The target is a polyketide cyclase / dehydrase and lipid transport protein from Actinomycetota.

Target sequence: MRLVLRTEVDIAAPPEDVWQHLIDLRAYRAWNPFITEAAGNVAVGERLTIRVQAGDRASTLRPTVTVADPGRVFEWIGQIGIPGLFSGRHRFELAPNGTGCRLVHSETFHGLLVRPLRRSLETATRAGFEAMNDALAHRVLVQRAA

Starting binder sequence: DDDDDGNMFFTLDMFALAMKFLKEDYRDGDISPEEYEKEYKEFAKALYLFMKRNGNFDPDLYLKILQ

Co-folded model of the target and the binder:
Amino acid sequence: MRLVLRTEVDIAAPPEDVWQHLIDLRAYRAWNPFITEAAGNVAVGERLTIRVQAGDRASTLRPTVTVADPGRVFEWIGQIGIPGLFSGRHRFELAPNGTGCRLVHSETFHGLLVRPLRRSLETATRAGFEAMNDALAHRVLVQRAA
Amino acid sequence: DDDDDGNMFFTLDMFALAMKFLKEDYRDGDISPEEYEKEYKEFAKALYLFMKRNGNFDPDLYLKILQ
């Protein structure tokens, strides 16, 4: 089964400014309600350590970075359990939008558990994405004003 | 890249939640008896392999998750 979550937000800052916050993994714990902790080197092939909070469920994951194109795309692939059970390609896309930026925040899910979990993904996980999007937008604005 | 995410309980909890929804989907008529049997067998096999791989196979817990 394959499922795609896709969310978007407009951010009142250029893509390069948003990028700097997006790759500052050590700072996530200060602002990010969905990825509550993050560590590692943002470079293709590197494994990150991230803690994800979706609803009342939390897990620490060690995804592999697949894209790190400055100011444009940050993407990783992670899995849970054994191969074929539950995996996701998690992606942040940034594009100029006037003097600001459009963020597309998406994930493509694959695996045995995806079909029965589809409603939880469309509710709790989608809400987590949207909460992160809003928190990032707010963080970037506050840091520009400082 | 094992389940060294340090969250074996999270993975087991995902199995339990997925099994709960599988049974609800069957009860509500969202999937056929043939689809239910196929998914149930796949879940049972995957859960078994995961628990064995992690060196913590507990037959009572295994059966409880599948019930």
């Amino acid at each position: 089964m394959r499922l795609v979550l896709r969310t978007e937000v407009d951010i009142a800052a250029p893509p390069e400014d948003v990028w700097q916050h997006l790759i500052d993994l050590r700072a996530y714990r200060a602002w990010n309600p969905f990825i509550t902790e993050a560590a590692g080197n943002v470079a293709v092939g590197e494994r990150l350590t991230i803690r994800v909070q979706a609803g009342d469920r939390a897990s620490t994951l060690r995804p592999t970075v697949t894209v790190a194109d400055p100011g444009r795309v940050f993407e990783w692939i992670g899995q849970i359990g054994i191969p074929g059970l539950f995996s996701g390609r998690h992606r942040f896309e940034l594009a100029p939008n006037g003097t600001g930026c459009r963020l597309v925040h998406s994930e493509t899910f694959h695996g045995l558990l995806v079909r029965p979990l589809r409603r939880s993904l469309e509710t709790a996980t989608r809400a987590g994405f949207e909460a992160m999007n809003d928190a990032l937008a707010h963080r970037v604005l506050v840091q520009r004003a400082a | 890249d094992d389940d060294d995410d340090g969250n074996m309980f999270f993975t087991l909890d995902m199995f339990a939640l997925a099994m709960k929804f599988l049974k609800e989907d069957y009860r509500d008529g969202d999937i056929s008896p043939e689809e239910y049997e196929k998914e149930y067998k796949e879940f049972a096999k995957a859960l078994y392999l995961f628990m064995k791989r992690n060196g913590n196979f507990d037959p009572d817990l295994y059966l409880k998750i599948l019930q």

Every structure and binding outcome described here is predicted by computation, not measured.

## Round 1

What's the binding verdict on the binder substitutions Asp5Pro and Glu42Asp?

Prediction: Unfavorable, with weaker binding than the starting design, which remains the working design. Position 5 has no steady contact either way, and the shorter Asp42 still reaches target Leu112. Binder Thr11 loses its packing on target Ile80, possibly because proline disturbs the first helix.

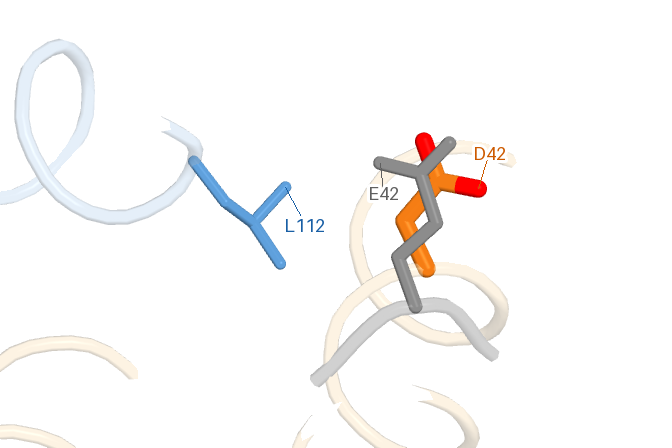
Glu42Asp beside target Leu112, with the old side chain gray, the new one orange and target residues blue. These views use one predicted model apiece and draw its polar contacts as dashes; only those that persist from model to model count as bonds in the text.

## Round 2

Does the Arg53Lys, Asn54Glu variant lose affinity for the target?

Prediction: No, it gains affinity and becomes the working design. In the second helix, Arg53 lies against target Ile82, whereas Lys53 hydrogen-bonds to the backbone of target Gly81. That bond may help, though Glu54, which makes no steady contact, could also contribute.

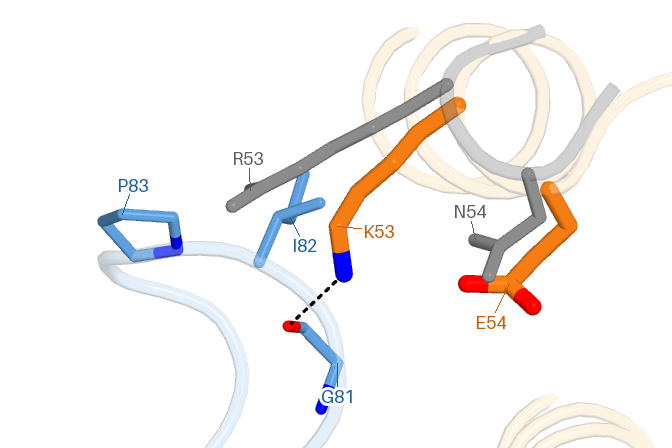
Arg53Lys and Asn54Glu near target Gly81, Ile82 and Pro83.

## Round 3

Briefly: Met14Ile with Glu42His, and binding?

Prediction: The pair impairs it greatly and is dropped. From the first helix, Met14 spans target Ile80, Phe86 and Leu113, while Ile14 reaches only Ile80. His42 keeps the contact with target Leu112, so the likelier problem is that branched isoleucine lacks methionine's flexible reach.

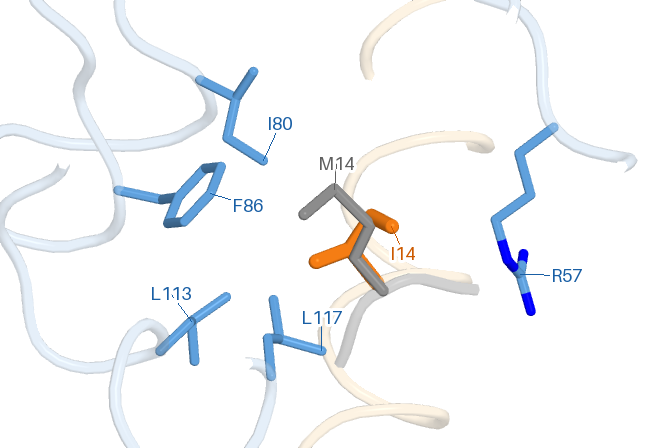
Met14Ile among target Ile80, Phe86 and Leu113.

## Round 4

What's the binding verdict on Asp25Leu and Phe43Lys?

Prediction: Unfavorable, with far weaker binding and no reliable placement on the target. Leucine cannot replace Asp25's salt bridges to target Arg115 and Arg118, and lysine brings a charge where Phe43 meets nonpolar target Leu113. Either could be responsible, and neither is kept.

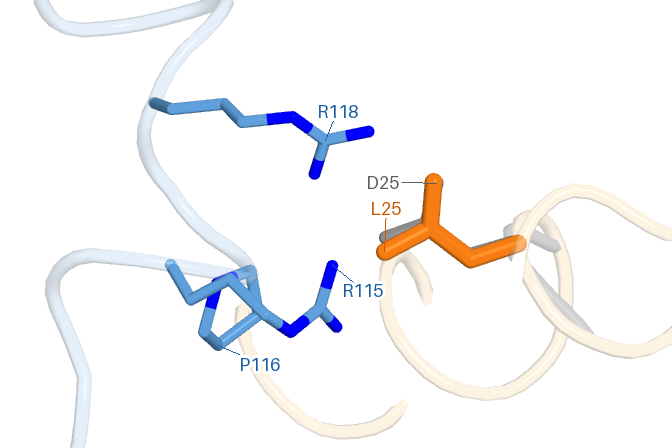
Asp25Leu near target Arg115 and Arg118, overlaid on the earlier design's pose.

## Round 5

Does the Phe10His, Phe50His variant lose affinity?

Prediction: Yes, a great deal, and it is discarded. Phe10 rests on target Ala58, Ser59 and Ile80, and Phe50 on target Gly81 and Ile82. His10 holds no steady contact and His50 only grazes Ile82, suggesting that a smaller, polar ring suits at least one site poorly.

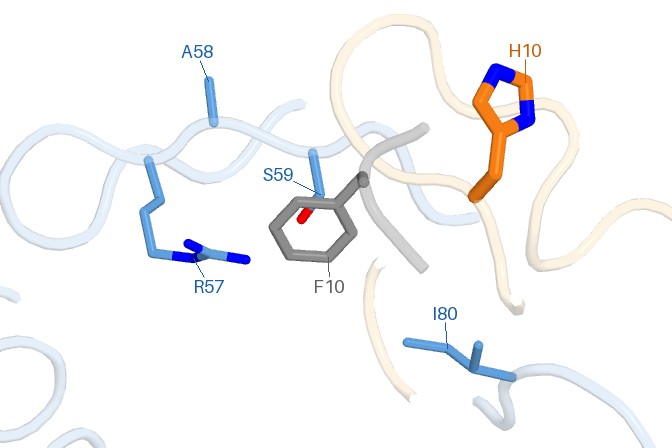
Phe10His beside target Ala58, Ser59 and Ile80.

## Round 6

Briefly: Phe10Tyr, Phe15Glu, Leu17Tyr and Glu39Val, and binding?

Prediction: They impair it severely, leaving no trustworthy bound structure, and are dropped. Glu15 puts a charge where phenylalanine covers target Leu85 and Leu113, and Val39 cannot form a salt bridge with target Arg115. The tyrosines add bulk where the old residues meet target Ile80 and Leu117. No single cause can be separated.

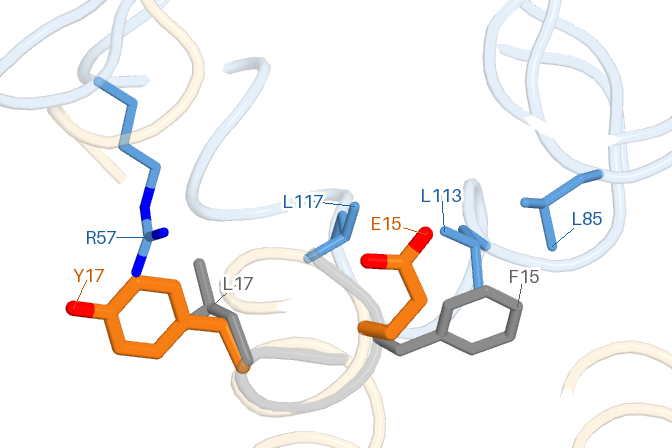
Phe15Glu and Leu17Tyr near target Leu85, Leu113 and Leu117, overlaid on the earlier design's pose.

## Round 7

What's the binding verdict on Asn7Gln and Ile31Trp?

Prediction: Unfavorable, with weaker binding, so the working design stands. Position 7 shifts its hydrogen bond from target Ser59 to the backbone of target Thr60. In a binder loop, Trp31 presses on target Arg115, which isoleucine only brushes. Binder Asp25 and Glu39 both lose their salt bridges to that arginine, perhaps crowded out by the ring.

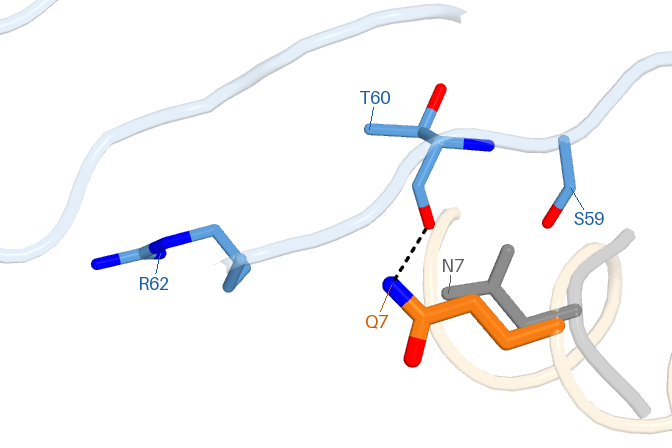
Asn7Gln beside target Ser59 and Thr60.

## Round 8

Does the Asp2Pro, Asp30Glu, Glu35Gln, Pro59Gln variant lose affinity?

Prediction: No, it gains affinity, and all four carry forward. Glu30 preserves the binder loop's salt bridge to target Arg119. Pro2 and Gln35 pick up faint contacts with target Gln79 and Arg115, respectively, and Gln59 has no steady partner. These small differences do not clearly explain the gain.

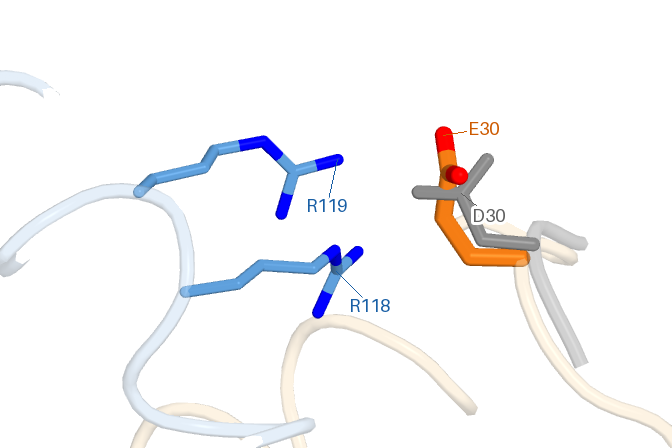
Asp30Glu near target Arg118 and Arg119.

## Round 9

Briefly: Phe21Glu with Leu22Trp, and binding?

Prediction: Little effect, and neither is kept. Position 21 trades packing on target Pro116 and Leu117 for a salt bridge and backbone hydrogen bond with target Arg119, while Trp22 stays as peripheral as leucine. Binder Glu30 loses its own bridge to Arg119, so gains and losses may cancel.

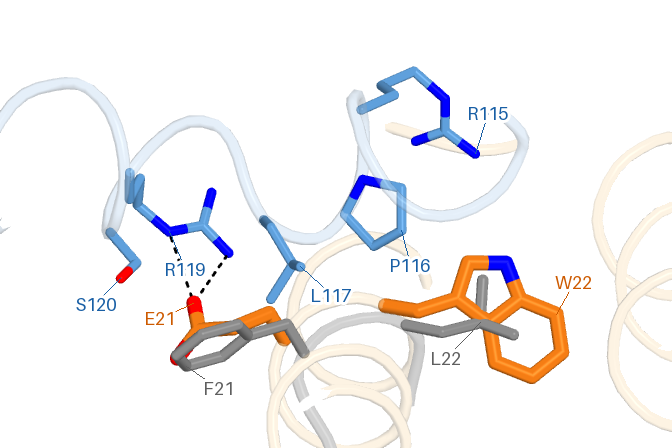
Phe21Glu and Leu22Trp near target Pro116, Leu117 and Arg119.

## Round 10

What's the binding verdict on Phe10Leu and Lys53Gln?

Prediction: Indifferent, so the working design stands. Leu10 keeps target Ser59 but loses Ile80, and Gln53 only skims target Ile82, where lysine packs in the current model. Binder Thr11 gains contact with target Gly81, possibly compensating.

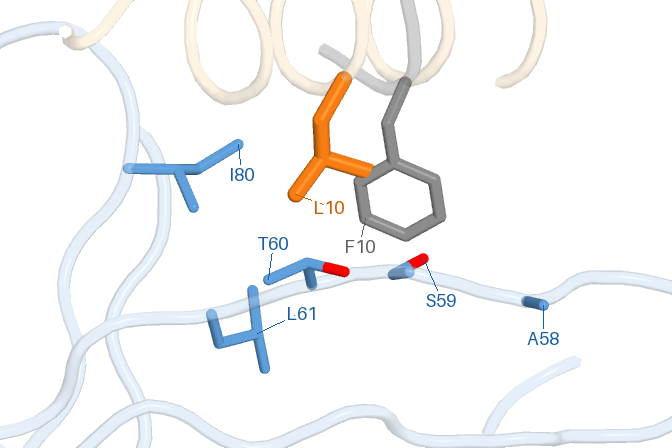
Phe10Leu beside target Ser59 and Ile80.

## Round 11

Does the Phe43Ile, Asn56Val variant lose affinity?

Prediction: No, it gains affinity and becomes the working design. Ile43 retains target Leu112 and Leu113 but gives up Pro116, and Val56, in a loop, makes no steady contact. Binder Asn7 and Phe10 gain packing on target Thr60 and Ala54, respectively. The smaller hydrophobic residue at 43 may let the binder settle better, though its effect is not isolated.

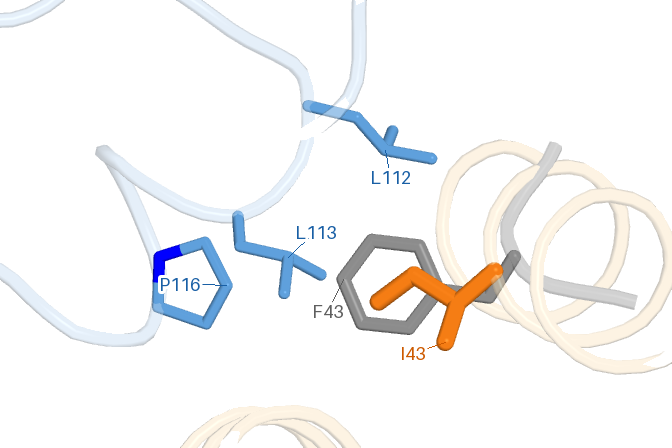
Phe43Ile against target Leu112, Leu113 and Pro116.

## Round 12

Briefly: Phe9Gln with Phe21Gln, and binding?

Prediction: No real effect, and the pair is set aside. Gln9 gives up phenylalanine's contact with target Arg57. Gln21 keeps target Pro116 and swaps Leu117 for a hydrogen bond to Arg119. Both rings appear replaceable.

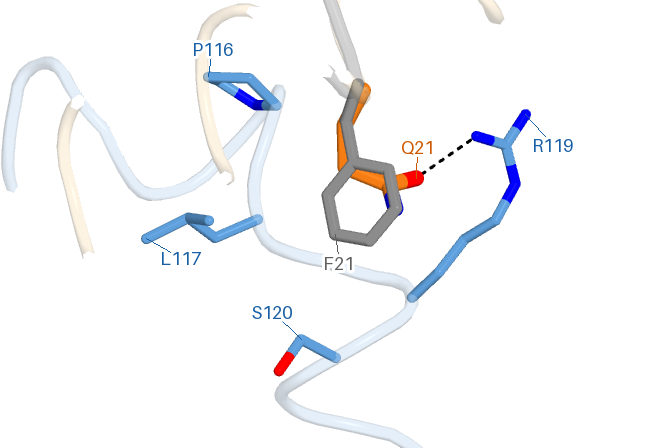
Phe21Gln near target Pro116, Leu117 and Arg119.

## Round 13

What's the binding verdict on Phe9Glu and Ala46Lys?

Prediction: Indifferent, and neither carries forward. Glu9 replaces packing on target Arg57 with a salt bridge. Lys46 reaches further than alanine, lying along target Ile82 and Leu112 and hydrogen-bonding to the Pro83 backbone. Binder Lys53 loses its bond to target Gly81, which may offset these additions.

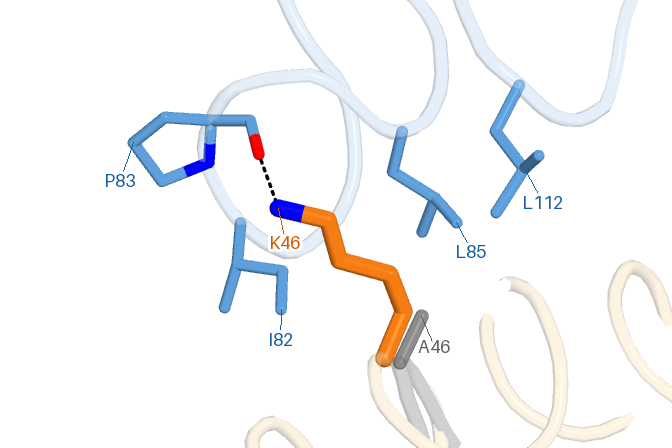
Ala46Lys among target Ile82, Pro83 and Leu112.

## Round 14

Does the Leu17Lys, Phe21Asn variant lose affinity?

Prediction: No, affinity is about preserved, and the working design stands. Lys17 still rests on target Leu117, presumably through its hydrocarbon stem. Asn21 loses Leu117 but stays against target Pro116 and hydrogen-bonds to its backbone.

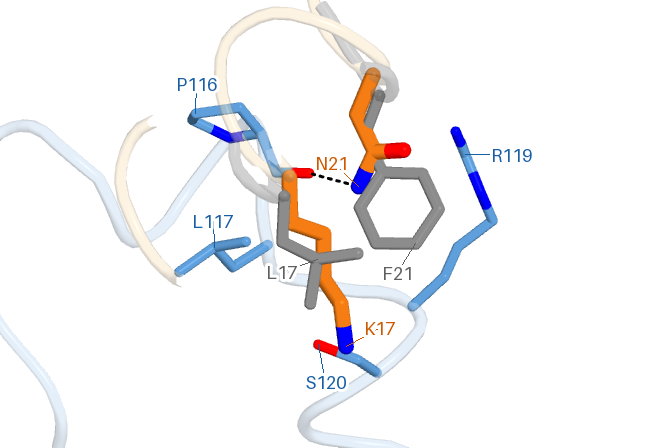
Phe21Asn and Leu17Lys near target Pro116 and Leu117.

## Round 15

Briefly: Asn7Gln, Leu22Val, Glu39Ser and Ile43Val, and binding?

Prediction: They impair it greatly and are dropped. Gln7 loses the hydrogen bonds to target Ser59 and Thr60, and Val43 hardly reaches target Leu112 and Leu113. Ser39 forfeits the salt bridge to target Arg115, and binder Asp25 loses its bridge to target Arg118. Val22's firmer contact with target Pro116 apparently cannot compensate.

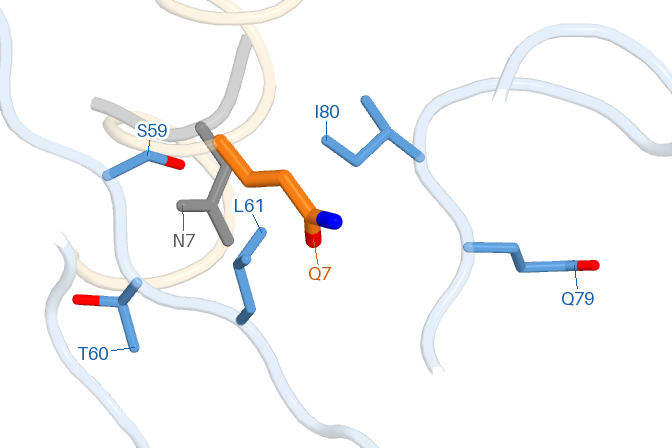
Asn7Gln beside target Ser59, Thr60 and Leu61.

## Round 16

What's the binding verdict on Asp3Glu and Phe10Met?

Prediction: Indifferent, so neither is kept. Position 3 loses only glancing contacts. Flexible Met10 holds target Ser59 and Ile80 and exchanges Ala54 for Leu61. Binder Asn7 loses its hydrogen bonds, which suggests they are dispensable.

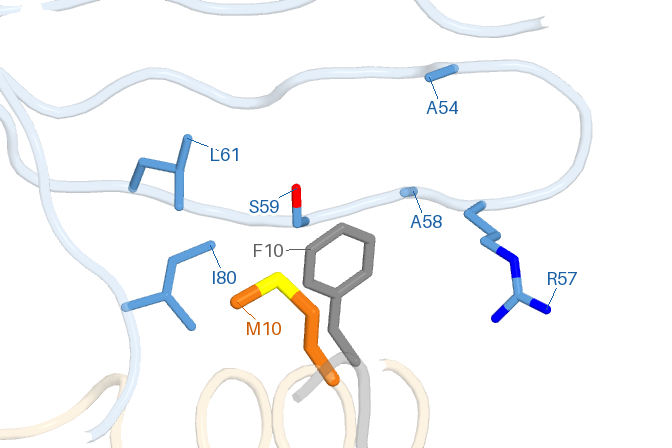
Phe10Met among target Ala54, Ser59, Leu61 and Ile80.

## Round 17

Does the Phe15Leu, Ala18Phe, Asp25Arg, Glu39Pro variant lose affinity?

Prediction: Yes, heavily, and with no dependable bound arrangement it is discarded. Ala18 nestles against target Leu113, Pro116 and Leu117, probably leaving no room for a ring. Arg25 faces target arginines with a like charge, Pro39 removes a salt bridge and may distort its helix, and Leu15 offers target Leu85 less surface. Any of these could contribute.

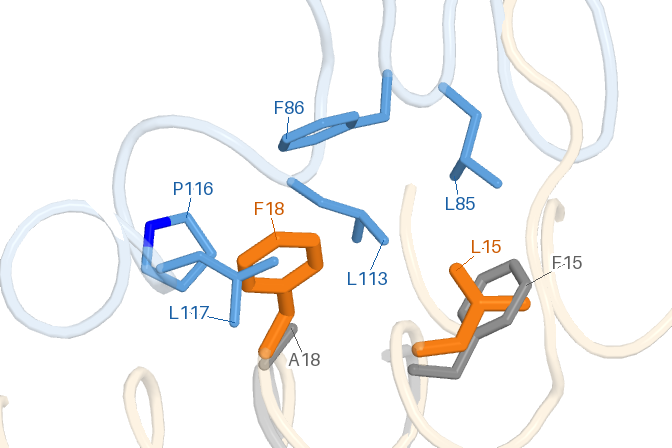
Ala18Phe and Phe15Leu near target Leu85, Leu113 and Pro116, overlaid on the earlier design's pose.

## Round 18

Briefly: Phe10Leu with Asp13Glu, and binding?

Prediction: Essentially no effect, and the working design stands. Leu10 keeps only target Ser59, Glu13 loses aspartate's salt bridge to target Arg57, and binder Asn7 again loses its bonds. Binder Phe15 gains target Leu113. This strand region of the target seems forgiving.

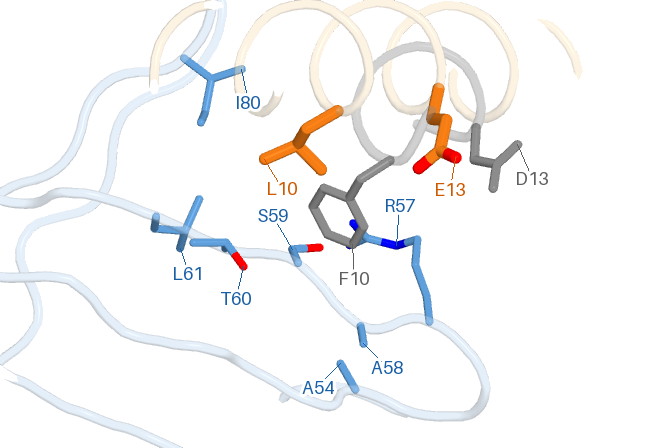
Phe10Leu and Asp13Glu near target Arg57, Ser59 and Ile80.

## Round 19

What's the binding verdict on Asn7Leu, Phe10Tyr, Glu42Asp and Ala46Arg?

Prediction: Indifferent, and none is kept. Leu7 cannot make asparagine's hydrogen bonds, while Tyr10 retains target Ser59 and Ile80 and Asp42 retains target Leu112. Arg46 adds packing on target Ile82, Leu85 and Leu112. Tolerance of Tyr10 and Asp42 here suggests that their companion substitutions mattered in rounds 6 and 1.

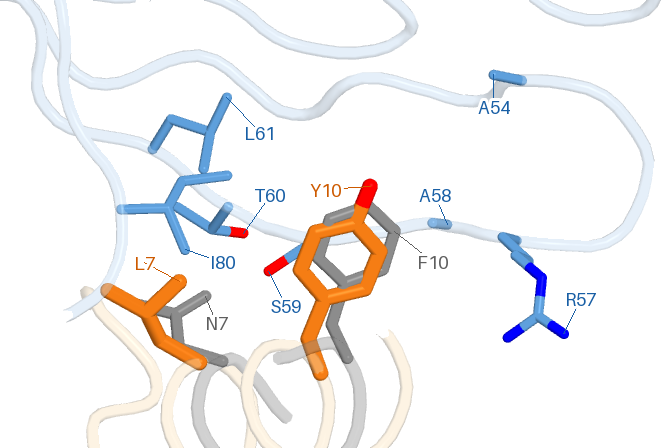
Phe10Tyr and Asn7Leu near target Ser59, Thr60 and Ile80.

## The final design

The best design comes from round 11 and is predicted to bind far better than the start. It carries Asp2Pro, Asp30Glu, Glu35Gln, Phe43Ile, Arg53Lys, Asn54Glu, Asn56Val and Pro59Gln.

Final binder sequence: DPDDDGNMFFTLDMFALAMKFLKEDYRDGEISPEQYEKEYKEIAKALYLFMKKEGVFDQDLYLKILQ

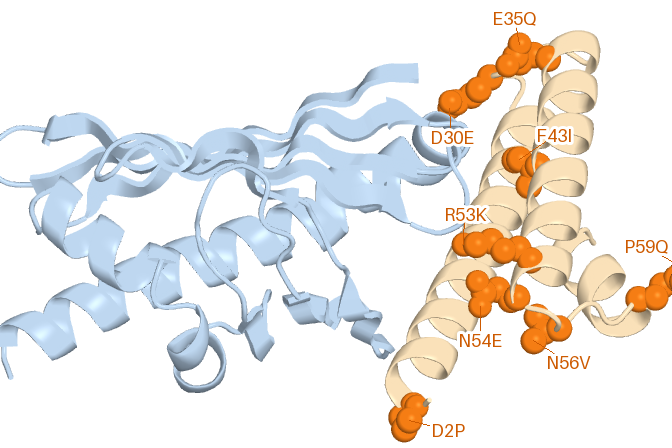
The final complex, with the target pale blue, the binder pale orange and side chains that differ from the start as orange spheres.

## What this target wants

Because substitutions come in groups, these preferences are inferences. The predictions favor nonpolar binder residues over target Ile80, Ile82, Leu85, Phe86, Leu112, Leu113, Pro116 and Leu117: long, flexible Met14, small Ala18, medium-sized Ile43, and phenylalanines at 15 and 50. They also favor acidic binder residues at 25, 30 and 39, facing target Arg115, Arg118 and Arg119, and they retain Lys53 beside the target Gly81 backbone.

Binder position 10 accepts leucine, methionine or tyrosine, and positions 9, 17, 21 and 46 accept polar or charged side chains, all without predicted gain.

The changes to avoid are those found in variants predicted to bind less well: removing the acid at 25 or 39, adding charge at 15 or 43, shrinking 43 to valine, branching at 14, adding bulk at 18 or 31, placing glutamine at 7, and putting histidines at both 10 and 50.